Fitting a Minibinder to a Bradyrhizobium AP2 Domain-Containing Protein

A tyrosine, with its broad ring and polar tip, stood on one strand of the target, an AP2 domain-containing protein from Bradyrhizobium. A 93-residue minibinder was modelled against this surface. None of the binders was made or assayed, so every structure and binding effect is a prediction.

Target sequence: MAVRRQDTWYVSFEQKKCDLAKRAFSRATETFRSELEAKEFAKQKLTETQNISAGTLNPHLPKRVISSAQMSQWLEEPTGTDTAP

Starting binder: SNYLRKLYIDIFILPLEDGENVFLLVIIIDKNGNETVFAIRVKKKDAKKKARRIIKRIIKERGFSPDAHLEVKEQKMKHGGIELVQVLVLQLN

Modelled complex:
């Protein structure tokens, strides 16, 4: 039985590149070693775009996907909620 | 009236421990932020080719014109040898 591991998270978000017509809309992605770091980044990016999502990357762990519609709910939960027991 | 259709397709290429295979995690994000996610395991040597075929299939299935504007970029992520192929599909209707 495998021990639970902290997953790698991604945050994917739309950003505007400076006035390049061919690149007027671009999507960027960052990865993080924890959910907390991902939430902190997502809070910052939400001030710039509403098209943002997050999720987990390890294919051997339970998959989590946080859509743009779920983003506010995910971010409003207390940061640092531990999975103690 | 004219409006802009857009679709984002992200494909993470996740190396597996065997060194011969990768996991493609495909994330499709429409203009409303709705996501469709699926994953497949492929041989590492075929990863880019398979990713391109997946992108073309998604574009067609989502009803975009073959003349739709595409912006494609690839990058290496900071963690774990993960690569990302991103596609932005734009179409003015």
């Amino acid at each position: 039985m495998a021990v639970r591991r902290q997953d790698t998270w991604y945050v994917s978000f739309e950003q505007k590149k400076c006035d390049l017509a061919k690149r007027a809309f671009s999507r960027a992605t960052e990865t993080f070693r924890s959910e907390l770091e991902a939430k902190e980044f997502a809070k910052q990016k939400l001030t710039e775009t509403q098209n943002i999502s997050a999720g987990t990357l390890n294919p051997h762990l339970p998959k989590r996907v946080i859509s743009s519609a779920q983003m506010s709910q995910w971010l409003e939960e207390p940061t640092g909620t531990d999975t103690a027991p | 009236s004219n409006y802009l259709r857009k679709l984002y397709i992200d494909i993470f290429i996740l190396p597996l421990e065997d060194g011969e295979n990768v996991f493609l995690l495909v994330i499709i994000i429409d203009k409303n932020g709705n996501e469709t996610v699926f994953a497949i395991r492929v041989k590492k040597k075929d990863a880019k080719k398979k990713a391109r075929r997946i992108i073309k299939r998604i574009i067609k299935e989502r009803g975009f014109s073959p003349d739709a504007h595409l912006e494609v970029k690839e990058q290496k992520m900071k963690h774990g040898g993960i690569e990302l192929v991103q596609v932005l599909v734009l179409q003015l209707n």

At the start, binder Phe12 and Ile27 lay against that tyrosine, target Tyr10. Each trial altered the template, meaning the best design so far, and all substitutions were in the binder.

The first trial made p.Leu25Arg on strand 2, where the leucine grazed target Thr56, Leu57 and Lys63. The predicted effect was stronger binding, and the variant became the template. Arginine packed on Leu57, while binder Tyr8 gained target Phe25. The added packing apparently outweighed bringing a positive charge near Lys63.

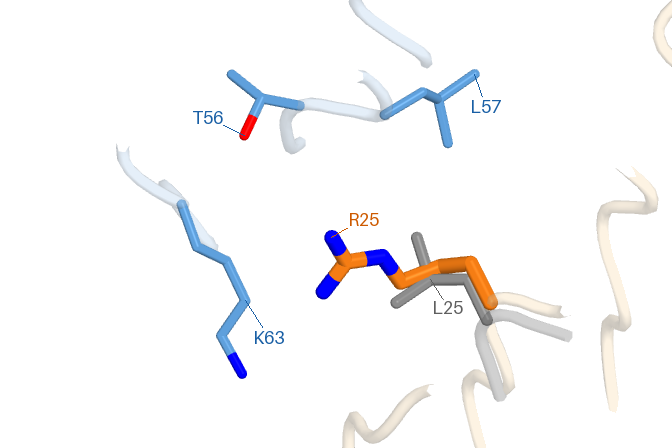
The p.Leu25Arg site with target Thr56, Leu57 and Lys63, showing the old side chain in gray, the new in orange and target residues in blue. The close-ups each come from a single predicted structure, whose polar contacts are dashed; the description keeps to bonds found in a majority of the models.

Next, p.Leu16Arg accompanied p.Gln86Tyr. Loop residue Leu16 skimmed target Pro59 and His60, while Gln86, on strand 5, packed on target Phe25 and hydrogen-bonded to Thr29. The pair impaired predicted binding and was dropped. Arg16 only brushed His60, and Tyr86 traded the glutamine's contacts for target Arg27. The ring may have been too bulky, but either change could have been responsible.

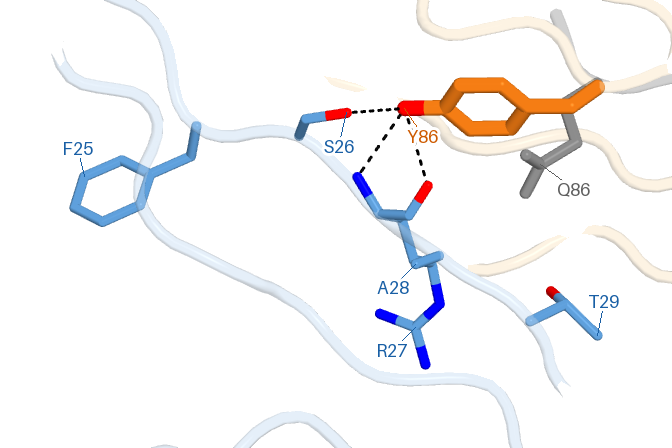
The p.Gln86Tyr site with target Phe25 through Thr29.

The substitution p.His79Asn replaced a loop histidine that hydrogen-bonded to target Thr31 and rested on Phe32 and Arg33. Predicted binding stayed put, and the template was retained. Asparagine exchanged that packing for target Thr8 but preserved the hydrogen bond, which suggested that a smaller polar group could serve here.

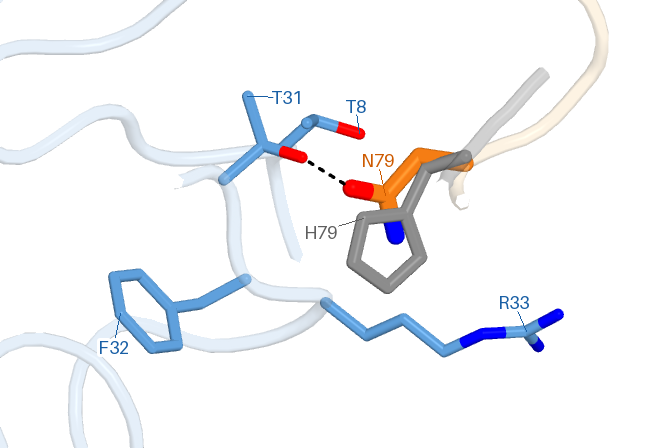
The p.His79Asn site with target Thr8, Thr31, Phe32 and Arg33.

On strand 1, p.Tyr8Met removed a ring that lay on target Phe25 and Arg27 and hydrogen-bonded to Ser26. It was predicted to disfavor complex formation and was not kept. Methionine preserved the packing partners and binder Lys6 took up Ser26, but binder Met77 and His79 lost contacts. The rigid ring may have seated the binder better than a flexible chain.

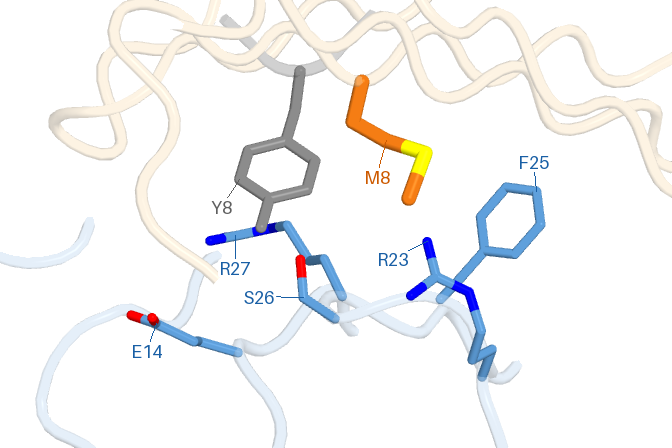
The p.Tyr8Met site with target Glu14, Arg23, Phe25, Ser26 and Arg27.

The substitutions p.Leu14His and p.Ile29Thr altered strand residues that packed on target Leu57 and Arg27, respectively. The sequence containing them bound more loosely in the model and was discarded. Both new residues kept the same partners, so the contacts offered little explanation, although more polar side chains may have covered these surfaces less favorably.

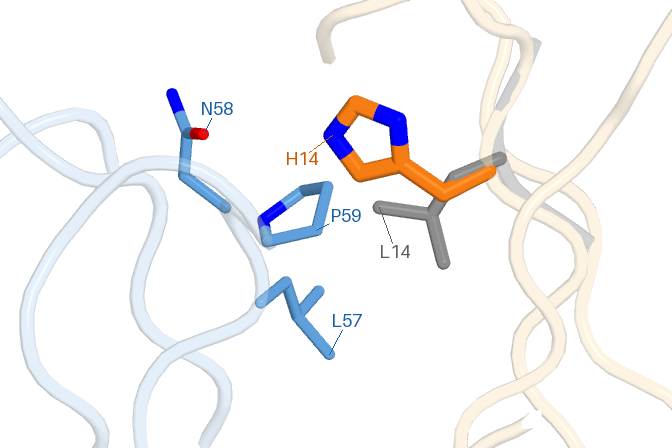
The p.Leu14His site with target Leu57, Asn58 and Pro59.

With p.Tyr3Gln, the change fell on a loop residue that had no lasting target contact. Predicted binding became neither stronger nor weaker, and the template stood. Glutamine also stayed clear of the target, presumably explaining the indifference.

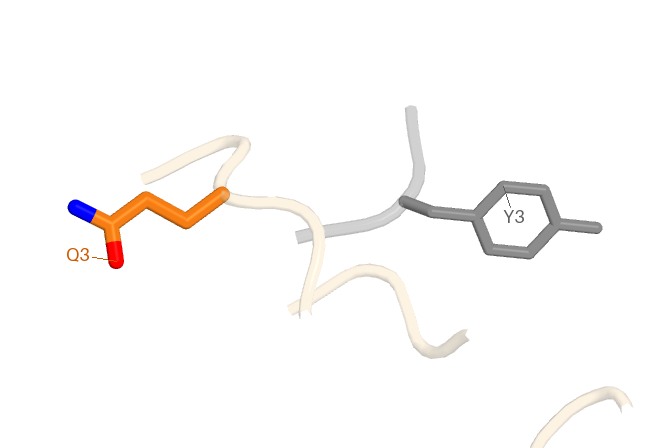
The p.Tyr3Gln site, with the old binder laid onto the new pose and no target residue near enough to draw.

Another trial combined p.Glu35Asp, p.Ile82Glu and p.Gln86Leu. On strand 3, Glu35 hydrogen-bonded to target Ser53; on strand 5, Ile82 grazed target Thr8 and Leu57, and Gln86 engaged Phe25 and Thr29. The set impaired modelled binding and was rejected. Asp35 kept its bond, but Glu82 and Leu86 made no steady contact, and binder His79 lost its bond to target Thr31. These losses plausibly contributed, though none was isolated.

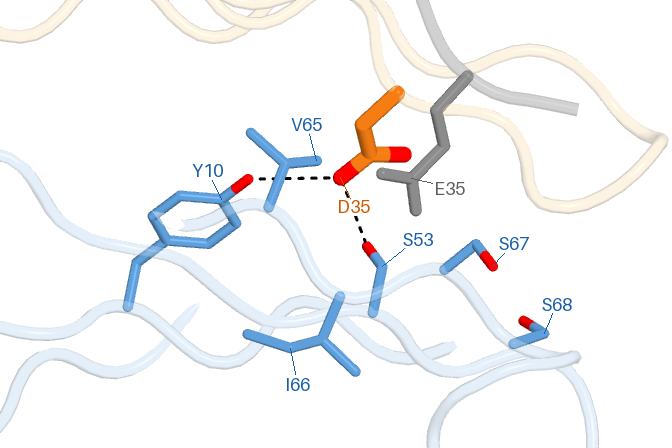
The p.Glu35Asp site with target Tyr10, Ser53 and Val65 through Ser68.

The substitution p.Phe12Asn replaced the strand 1 ring nestled among target Tyr10, Thr29, Thr31 and Leu57. Predicted binding fell sharply, and the variant was abandoned. No reliable complex emerged, so new contacts could not be assigned. A small amide probably could not replace the broad nonpolar surface bridging these residues.

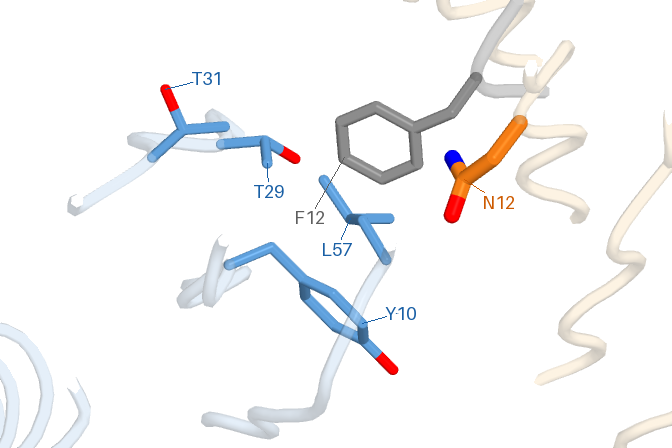
The p.Phe12Asn site with target Tyr10, Thr29, Thr31 and Leu57.

Then p.Gly33Asn was paired with p.Gln86Thr. Gly33, on strand 3, only just reached target Asn51, and Gln86 still met target Phe25 and Thr29. The pair was expected to favor complex formation and entered the template. Asn33 packed on Asn51 and hydrogen-bonded to both it and target Arg27. Thr86 kept Phe25 but lost the Thr29 bond, and binder Tyr8 released target Phe25 and Ser26. The new amide was a plausible source of the gain, though it was not tried alone.

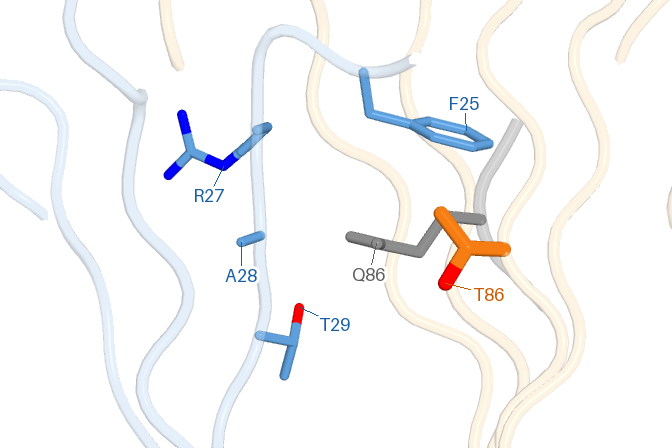
The p.Gln86Thr site with target Phe25, Arg27, Ala28 and Thr29.

The substitutions p.Phe23Ile, p.Met77Leu and p.His79Asp came together. Phe23, on strand 2, covered target Pro59; loop residues Met77 and His79 met target Thr31, the histidine through a hydrogen bond. This sequence was predicted to bind more loosely and was set aside. Ile23 scarcely reached Pro59, Leu77 kept Thr31, and Asp79 lost Thr31 while forming a salt bridge with target Arg33. The charge pair apparently did not repay the losses, which included binder Phe12 leaving target Thr29.

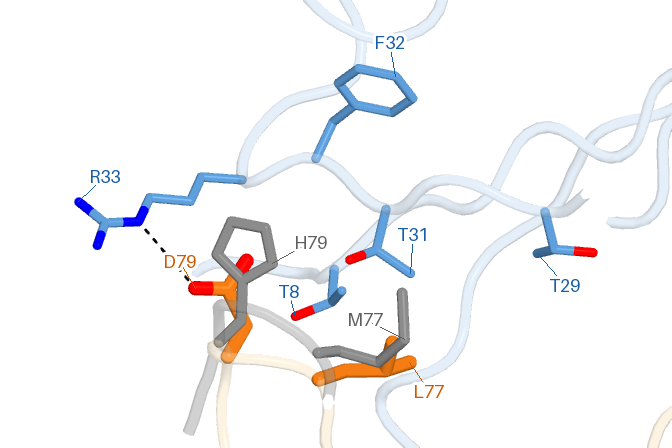
The p.His79Asp and p.Met77Leu sites with target Thr8, Thr29, Thr31, Phe32 and Arg33.

On strand 4, p.Gln75Asp shortened a residue lightly touching target Thr29. The computed effect was weaker binding, so glutamine stayed. Aspartate made no steady contact. So small a loss hardly explained the result, though an unpaired charge near the interface may have been costly.

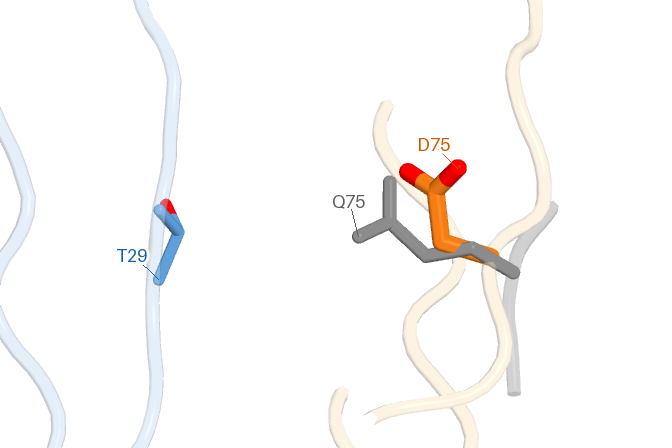
The p.Gln75Asp site with target Thr29.

The following trial joined p.Ala39Gln, p.His69Tyr and p.Leu88Thr. Of these strand residues, only Leu88 had a steady partner, target Phe25. The set improved predicted binding and was carried forward. Gln39 remained out of contact, Tyr69 brushed target Lys17, and Thr88 skimmed Phe25, Ser26 and Arg27. The binder also shifted, letting its Tyr8 hydrogen-bond to target Glu14 and pack on Glu14 and Ser26. That reseating may have mattered more than any one new side chain.

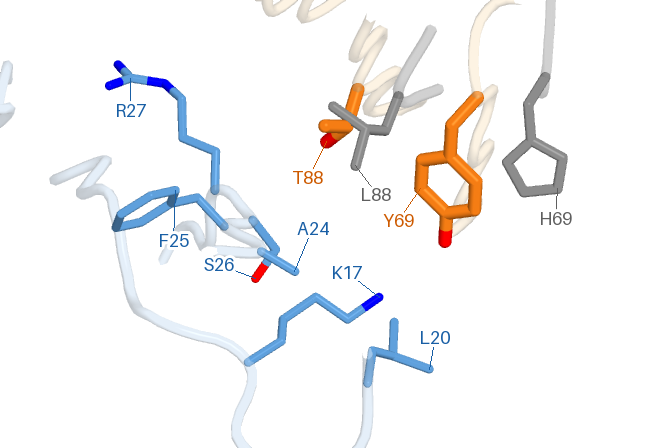
The p.Leu88Thr and p.His69Tyr sites with target Lys17, Leu20 and Ala24 through Arg27.

The substitution p.Lys73Phe changed a strand 4 lysine that grazed target Arg27. Predicted binding went down, and lysine was kept. Phenylalanine found no lasting partner, so it may simply have left a nonpolar ring exposed; the contacts gave no firmer reason.

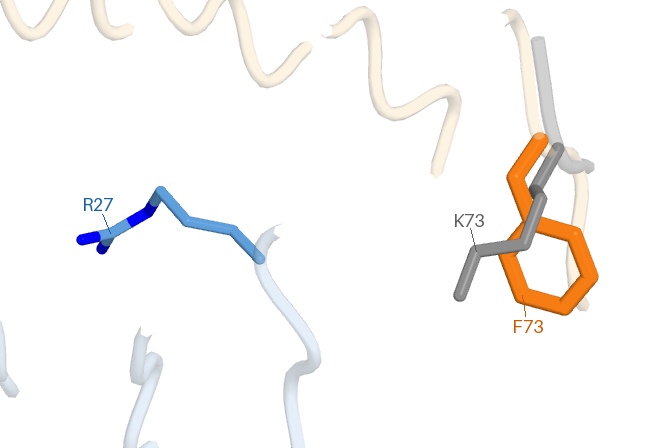
The p.Lys73Phe site with target Arg27.

Next came p.Phe12Glu with p.Leu14Met. Phe12 packed on target Tyr10, Thr29 and Leu57, and Leu14 on Leu57 and Pro59. The pair was predicted to disfavor complex formation severely and was discarded. No trustworthy pose remained. Given the earlier asparagine result, losing the ring was the probable cause, perhaps compounded by burying a charge.

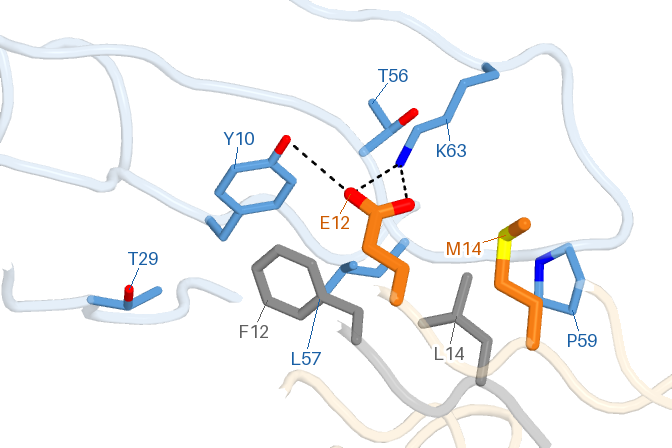
The p.Phe12Glu and p.Leu14Met sites with target Tyr10, Thr29, Thr56, Leu57, Pro59 and Lys63.

The substitutions p.Leu14Pro and p.Leu84Glu replaced the leucine on target Leu57 and Pro59 and a strand 5 leucine on target Thr29. The sequence bound far more loosely in the model and was rejected. It could not be placed with confidence. Proline lacks the backbone hydrogen used in strand pairing, and glutamate put charge into a packed position, so either could have been disruptive.

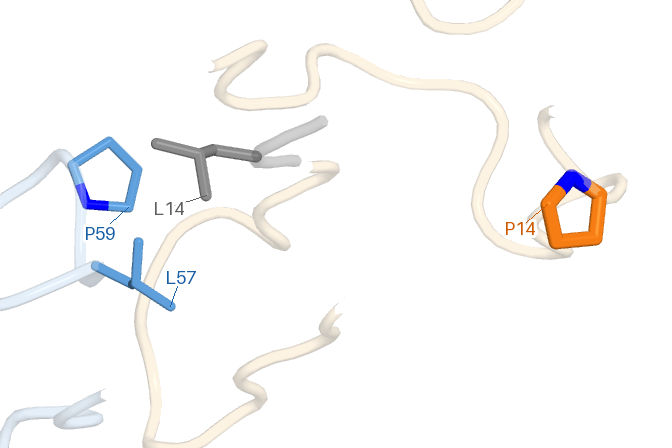
The p.Leu14Pro site with target Leu57 and Pro59, the variant laid onto the earlier design's pose.

On strand 4, p.Glu71Asp shortened the partner in a salt bridge with target Lys17. The predicted effect on binding was negligible, and the template stood. Aspartate lost the bridge, while binder Lys78 formed one with target Glu30. Either the new pair compensated or the old one contributed little.

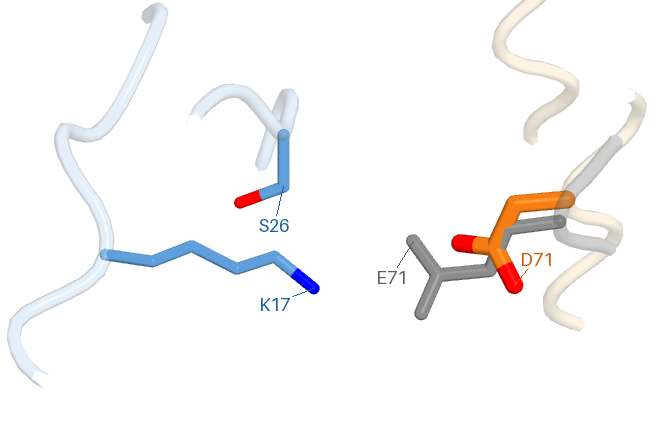
The p.Glu71Asp site with target Lys17 and Ser26.

The same exchange, p.Glu17Asp, was made in a loop residue that packed on target His60 and bonded to it through the binder backbone. It did not appreciably move predicted binding and was not adopted. Aspartate kept those contacts and added a side-chain hydrogen bond to His60, perhaps worth little where water could compete.

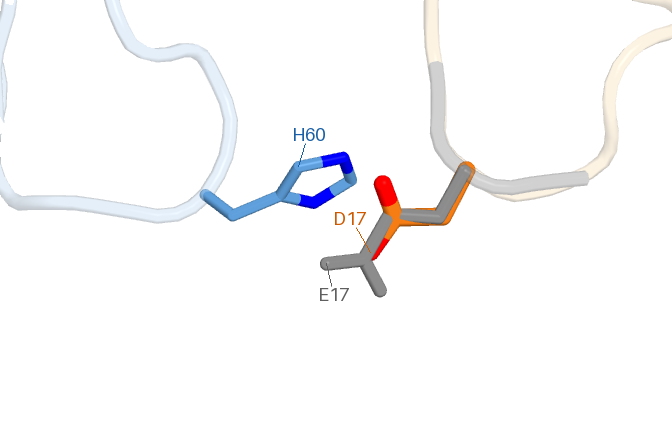
The p.Glu17Asp site with target His60.

The substitutions p.Leu16Ala, p.Val37Ile and p.Met77Gln were tried together. Leu16 rested on target Pro59 and His60, Val37 on strand 3 grazed Lys63, and Met77 stretched across Thr29, Glu30 and Thr31. Predicted binding went down, and the set was dropped. Ile37 gained target Val65, but Ala16 only brushed His60, Gln77 kept just Thr31, and binder His79 lost its bond there. Thinner packing by the loops probably outweighed the gain.

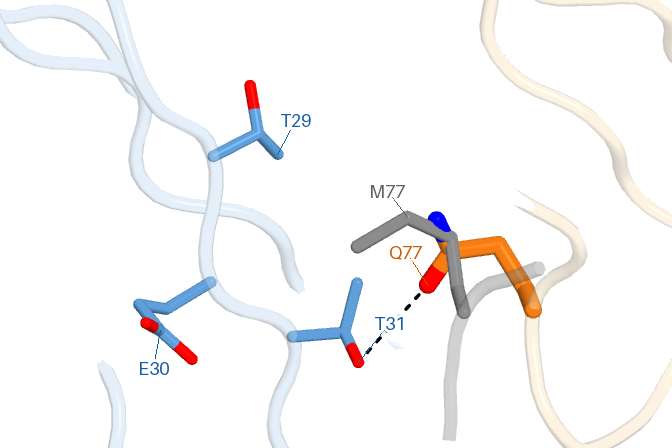
The p.Met77Gln site with target Thr29, Glu30 and Thr31.

On strand 1, p.Asp10Leu replaced an aspartate salt-bridged to target Arg27. It was predicted to favor complex formation and was kept. Leucine lightly touched target Ser12, Arg27 and Thr29, while binder Ile27, Asn33 and Glu35 gained contacts with target Tyr10, Ser68 and Ser53, respectively. Stripping water from the carboxylate may have cost more than its salt bridge returned.

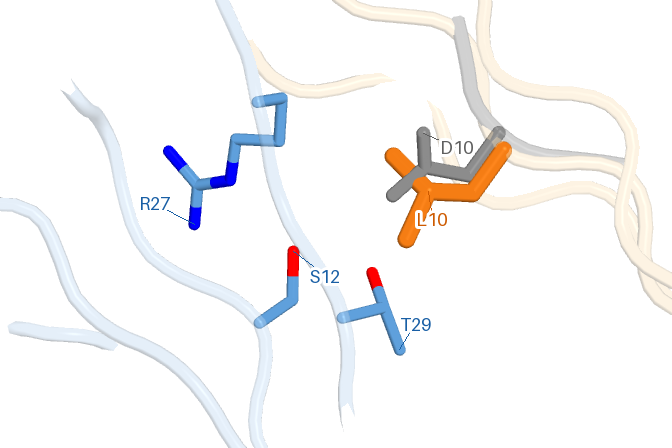
The p.Asp10Leu site with target Ser12, Arg27 and Thr29.

That variant was the best overall, with a confidently modelled interface and far better predicted binding than the start. It carried p.Asp10Leu, p.Leu25Arg, p.Gly33Asn, p.Ala39Gln, p.His69Tyr, p.Gln86Thr and p.Leu88Thr.

Final binder: SNYLRKLYILIFILPLEDGENVFLRVIIIDKNNNETVFQIRVKKKDAKKKARRIIKRIIKERGFSPDAYLEVKEQKMKHGGIELVTVTVLQLN

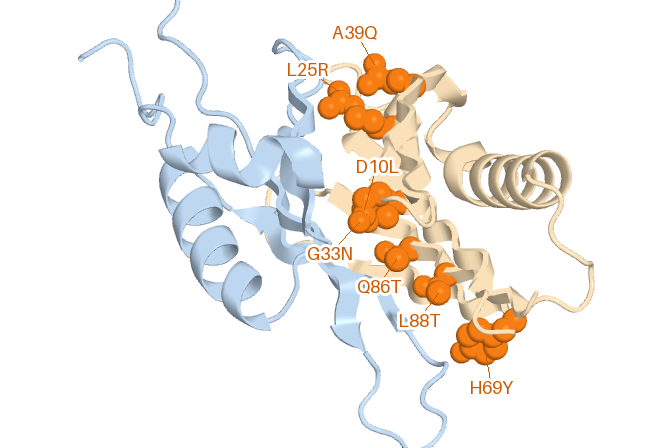
The final complex, with the target pale blue, the binder pale orange and side chains differing from the start as orange spheres.

The predictions favored a nonpolar center, above all binder Phe12 against target Tyr10, Thr29 and Leu57, with leucine rather than aspartate at binder position 10. Combined trials also supported keeping binder Leu14 and Leu84 beside it, Leu16 and Phe23 on target Pro59, and Met77 along target Thr29 to Thr31. Around this center, the models favored binder Tyr8 near target Glu14 and Arg27, a long arginine at 25 near target Thr56, and histidine or asparagine at 79 bonding to target Thr31. Asparagine at binder position 33 and threonines at 86 and 88 were favored only within groups. The changes to avoid, by these predictions, were polar replacements for Phe12, proline at 14 together with glutamate at 84, phenylalanine at 73 and aspartate at 75. A salt bridge or an extra hydrogen bond did not by itself promise better predicted binding.